Replacements in a nanobody against a Roseibium truncated hemoglobin

The surface this nanobody covers is made mostly of helices, with short loops between them, and it mixes many acidic side chains with a few nonpolar ones. It belongs to a group 1 truncated hemoglobin from Roseibium. All structures and binding effects described here are computed, and none is measured.

Target sequence: MTGSKQTLYEKYGGFPGVRQVVTEFYERALDNDVVGHFFEDVNMARLIDHQTKMIAGLLGGPVEVSDARLAMAHAHLEVGHHHFDEIALILNETLTDAGFEKQDRVKAIAAVEARRSVIVRRSKAA

Starting nanobody: QWQLVESGGGLVQAGGSLRLSCTASGFTFSEHGMGWYRQTAGNEREWVAFISKRGKTMYADSVKGRFTISRDNAKNTVYLQMNSLKPEDTAVYYCAAKVYPSGSYGGRAYDYWGQGTPVTVSS

Residues are numbered sequentially along each chain, without an antibody numbering scheme. All replacements are in the binder, whose three variable loops are CDR1, CDR2 and CDR3.

1. In CDR3, Gly103 has no steady contact with the target, and Ser104 only grazes the target's Glu93. Would G103R/S104G be a stronger or a weaker candidate for binding? Stronger, the prediction says, and both replacements are kept. Arg103 now brushes Glu93 and Gly104 makes no lasting contact, while the binder's Lys98 and Tyr105 stop resting against the target's Glu27 and Leu89, respectively. A positive charge near an acidic helix may help, though this variant cannot separate the two replacements.

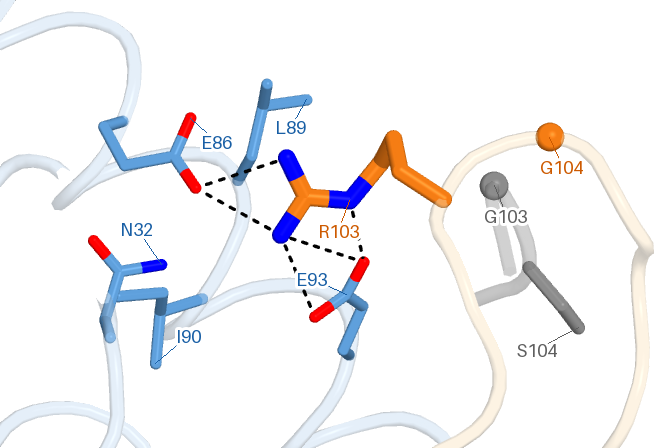
G103R/S104G near the target's Glu86, Leu89 and Glu93, with old side chains gray, new ones orange and target residues blue. Throughout, dashed lines are the polar contacts of just the one model drawn; the text counts only contacts that most of the models share.

2. Ser102, also in CDR3, makes no regular contact with the target. Does S102P hurt or help binding? It is predicted to help, and it is carried forward. Pro102 stays off the target too, and the binder's Lys64 comes near the target's like-charged Arg19, so the contacts do not explain the gain. Proline restricts the backbone and may steady a useful loop shape.

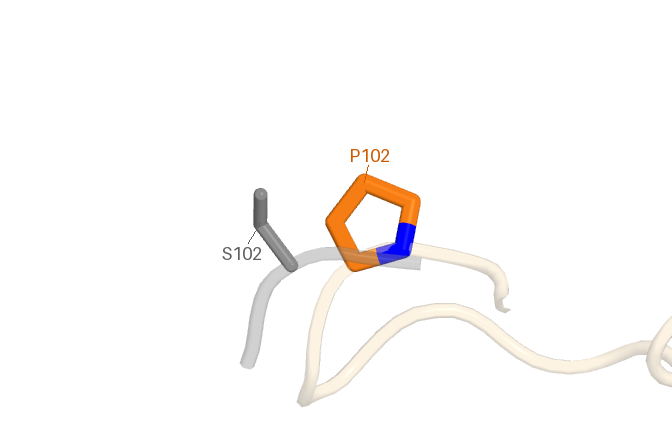
S102P, with no target residue close enough to draw.

3. In the best design so far, Tyr105 of CDR3 has no steady partner on the target. Does Y105G leave binding intact? Yes, predicted binding is essentially untouched, and the replacement is not adopted. Gly105 has no partner either, while the binder's Arg108 gains a salt bridge to the target's Asp97. The ring appears dispensable.

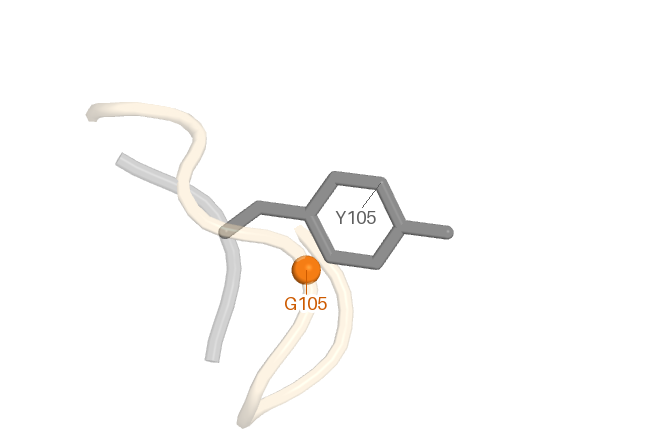
Y105G, with no target residue within drawing range.

4. Arg103 in the best design so far forms salt bridges with the target's Glu86 and Glu93 and lies against Leu89. With R103G, does the binder become less sticky toward the target? Yes, it is modelled as less sticky, so arginine stays. Gly103 keeps none of these contacts, and the backbone of the binder's Ala109 loses its hydrogen bond to the target's Asp97, although Arg108 gains a salt bridge there. Arginine probably contributes both charge and reach.

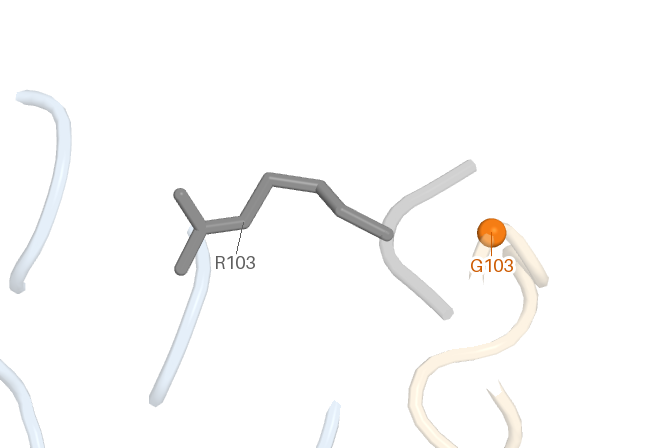
R103G, with the earlier binder laid onto the new pose and no target residue near enough to show.

5. Tyr100 of CDR3 rests against the target's Arg28. For Y100Q, what is the direction of any change in binding? No directional change is predicted, and tyrosine is retained. Gln100 leans on Arg28 as well, which suggests that this contact does not need an aromatic ring.

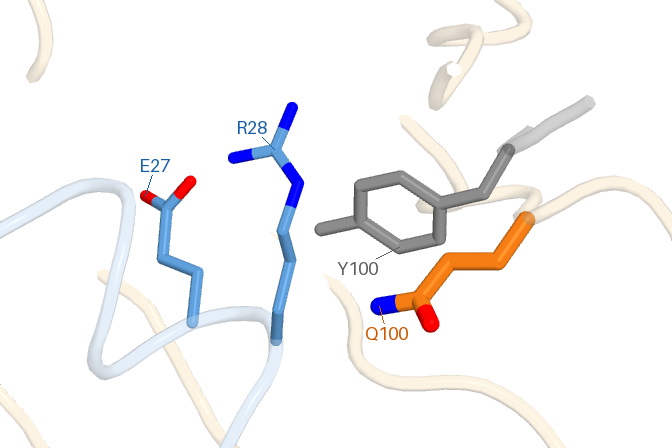
Y100Q beside the target's Glu27 and Arg28.

6. Gly33 in CDR1 hydrogen-bonds through its backbone to the target's Asp31. What is the binding outcome of G33Q? A predicted reduction, so glycine stays. Gln33 hydrogen-bonds to Asp31 and the backbone of Glu27, and the binder's Met58 and Tyr100 gain contacts with the target's Thr23 and Glu27, respectively. However, the binder's Phe50 leaves the target's Leu30, and its Lys53 loses a hydrogen bond to the Asp31 backbone and a salt bridge to Asp33. Making room for glutamine seems to cost more than the new contacts return.

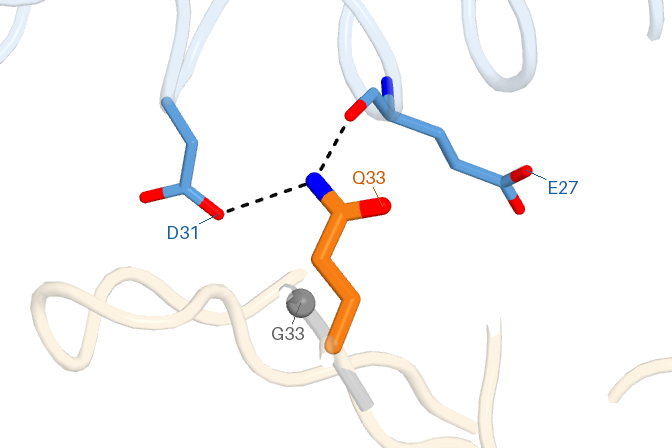
G33Q beside the target's Glu27 and Asp31.

7. Lys56 in CDR2 lies along the target's Leu30 and Met44 and hydrogen-bonds to the backbone of Phe39, Glu40 and Val42, while Tyr100 touches the target's Arg28. Would K56E/Y100V be a stronger or a weaker candidate? Far weaker, by prediction, and it is set aside. The variant cannot be placed reliably on the target, so its contacts are unknown. Glutamate is the likelier cause, since it cannot donate hydrogen bonds to backbone carbonyls as lysine does, but valine may share the blame.

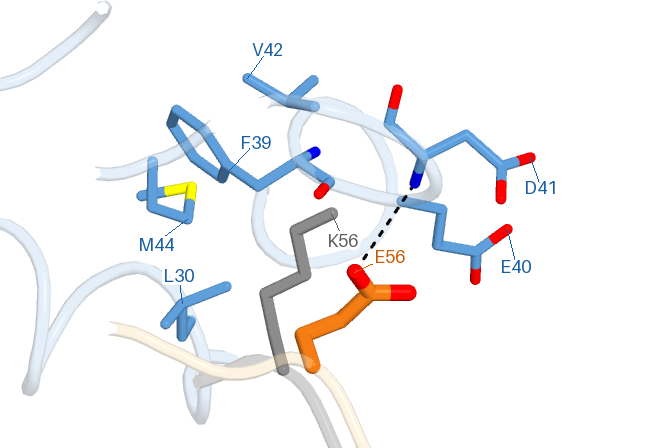
K56E among the target's Leu30, Phe39, Glu40, Val42 and Met44.

8. Arg54 in CDR2 hydrogen-bonds to the backbone of the target's Leu30 and pairs with Asp33, while Arg103 engages the target's Glu86, Leu89 and Glu93. Does R54H/R103M hurt or help binding? It is predicted to hurt greatly, and both arginines stay. His54 only skims Asp33, and Met103 settles against Leu89, Ile90 and Glu93 without salt bridges. Nonpolar contact apparently cannot make up for the lost charge pairs, though each replacement's share is unknown.

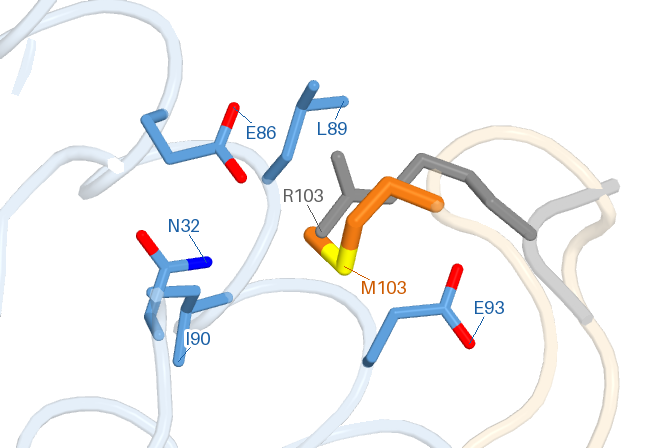
R103M near the target's Glu86, Leu89, Ile90 and Glu93.

9. Gly33 offers its backbone to the target's Asp31, and Lys56 reaches past the target's Leu30 and Met44 to the backbone around Glu40. Does G33S/K56W leave binding intact? No, it severely impairs predicted binding, and neither replacement is kept. No trustworthy arrangement of the complex emerges. Tryptophan probably cannot reproduce lysine's hydrogen bonds, and serine may crowd position 33, but the effects cannot be told apart.

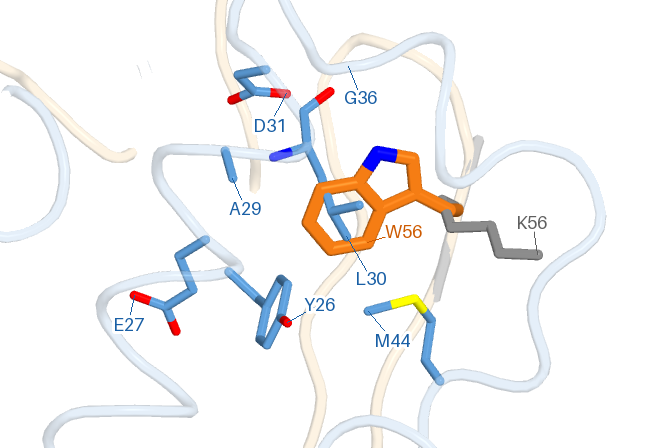
K56W, with the variant laid onto the earlier design's pose, near the target's Tyr26, Leu30, Asp31 and Met44.

10. Met58 in CDR2 nestles among the target's Tyr26, Glu27, Leu30, Met44 and Ile48, and Lys98 in CDR3 forms a salt bridge with Glu27. With M58I/K98M, does the binder become less sticky? Yes, much less sticky in the prediction, and the variant is dropped. The binder sits differently, with Ile58 against the target's Leu30, Phe39, Glu40 and Met44, and Met98 against Glu27, Met44, Ala45 and Ile48. Branched isoleucine may fit the original site poorly, the lost charge may matter, or both.

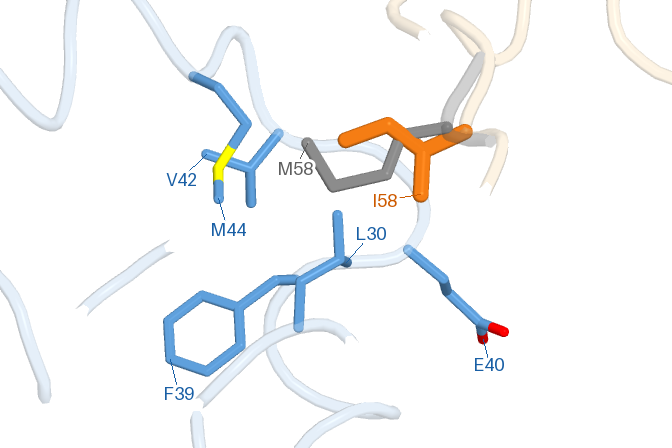
M58I, with the earlier binder laid onto the new pose, near the target's Leu30, Phe39, Glu40 and Met44.

11. Neither Glu31 in CDR1 nor Asp111 in CDR3 touches the target consistently. For E31S/D111N, in which direction, if any, does binding move? Upward: predicted binding improves, and this becomes the best design so far. Ser31 and Asn111 also lack steady contacts. The binder's Arg108 gains a salt bridge to the target's Asp97, but it does so in variants 3 and 4 without an overall benefit. A plausible reason is that removing two negative charges eases repulsion from an acidic surface, though neither replacement can be credited alone.

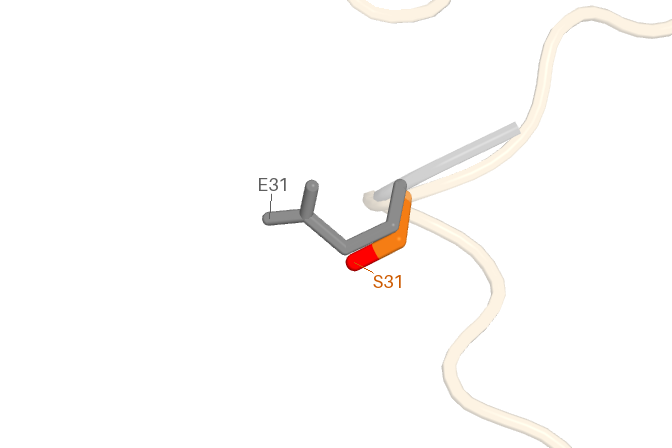
E31S, with no target residue near enough to draw.

12. Phe50 in CDR2 lies over the target's Glu27 and Leu30, while Arg103 bridges the target's Glu86 and Glu93 and touches Leu89. What is the binding outcome of F50L/R103I? A large predicted reduction, so neither is adopted. Leu50 reaches only Glu27, and Ile103 only Leu89. The binder's Trp47 also loses its hydrogen bond to Glu27, and its Met58 parts from the target's Ile48. Lost packing and lost charge pairing could each contribute.

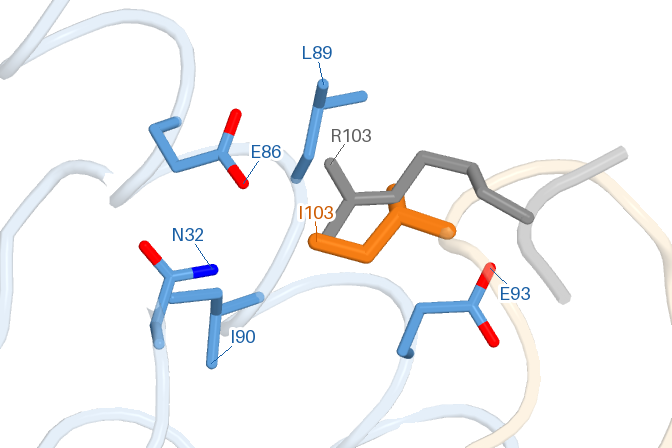
R103I near the target's Glu86, Leu89 and Glu93.

13. Next to Arg103, with its contacts to the target's Glu86, Leu89 and Glu93, the binder's Gly104 has no steady partner. Would R103G/G104S, which restores both starting residues, be a stronger or a weaker candidate? Weaker, as computed, and it is not kept. Neither restored residue holds on to the target, although the binder's Lys98 gains a salt bridge to the target's Glu24. Together with variant 4, this points to the missing arginine as the main cause.

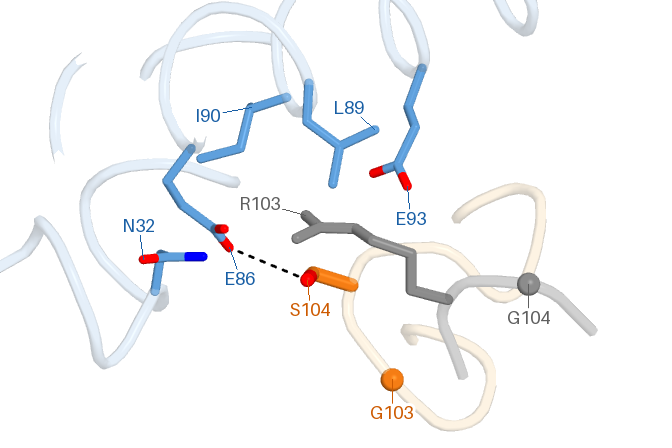
R103G/G104S near the target's Glu86, Leu89, Ile90 and Glu93.

14. Phe50 still covers the target's Glu27 and Leu30. Does F50L alone hurt or help binding? It hurts predicted binding greatly, and phenylalanine stays. Leu50 again misses Leu30, and the binder's Trp47 again loses its hydrogen bond to Glu27. This replacement could therefore account for much of the loss in variant 12. The broad, flat ring probably spans a space that leucine cannot, and it may help position Trp47.

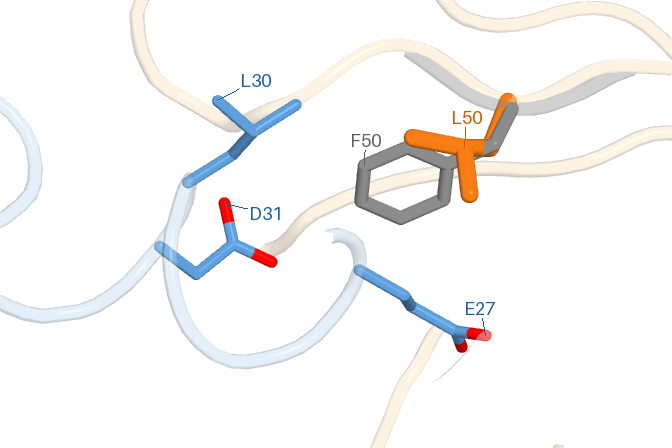
F50L beside the target's Glu27, Leu30 and Asp31.

15. In CDR3, Arg108 holds the target's Asp97 through a salt bridge, close packing and a hydrogen bond to its backbone, while Ala109 bonds to Asp97 through its own backbone. Does R108T/A109K leave binding intact? Yes, it is predicted to be essentially unchanged, and the best design so far stands. Thr108 merely rests against Asp97, while Lys109 keeps the backbone bond, touches Asp97 and adds a salt bridge to the target's Glu27. One charge pair may compensate for the other.

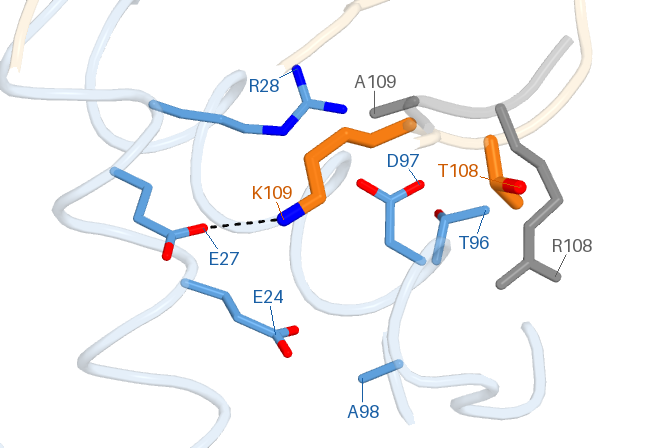
R108T/A109K near the target's Glu24, Glu27, Arg28 and Asp97.

The best design overall is variant 11, which carries E31S/S102P/G103R/S104G/D111N. It is predicted to bind far better than the starting nanobody, and its interface is modelled with confidence.

Final sequence: QWQLVESGGGLVQAGGSLRLSCTASGFTFSSHGMGWYRQTAGNEREWVAFISKRGKTMYADSVKGRFTISRDNAKNTVYLQMNSLKPEDTAVYYCAAKVYPPRGYGGRAYNYWGQGTPVTVSS

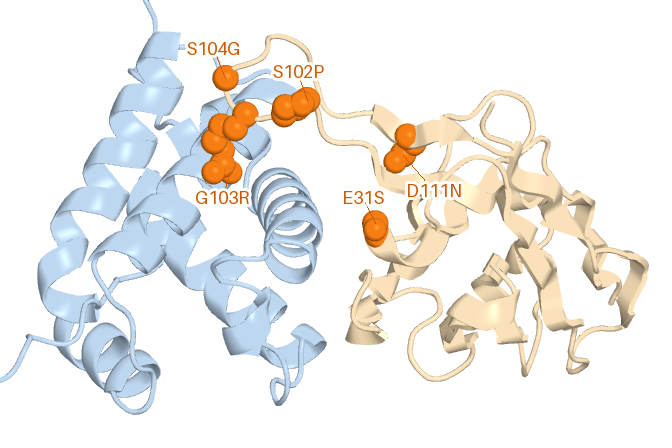
The whole final complex, with the target pale blue, the binder pale orange and the side chains that differ from the start shown as orange spheres.

The predictions favor a binder that covers the target's Glu27 and Leu30 with an aromatic Phe50, flanked by the framework's Trp47, and that keeps glycine at position 33 beside the target's Asp31. They also favor a flexible, nonpolar Met58, a Lys56 that donates hydrogen bonds to the target's backbone, and positive Arg54 and Lys98 facing the target's Asp33 and Glu27, although the evidence for these four comes from paired replacements. In CDR3, they prefer a long, positive Arg103 reaching the target's Glu86 and Glu93, with proline just before it. Positions 100, 105, 108 and 109 tolerate the replacements tried, and shedding acidic residues outside the contact area appears useful. The changes to avoid, by these predictions, are shrinking Phe50, adding bulk at position 33, and giving up a paired positive charge without supplying another.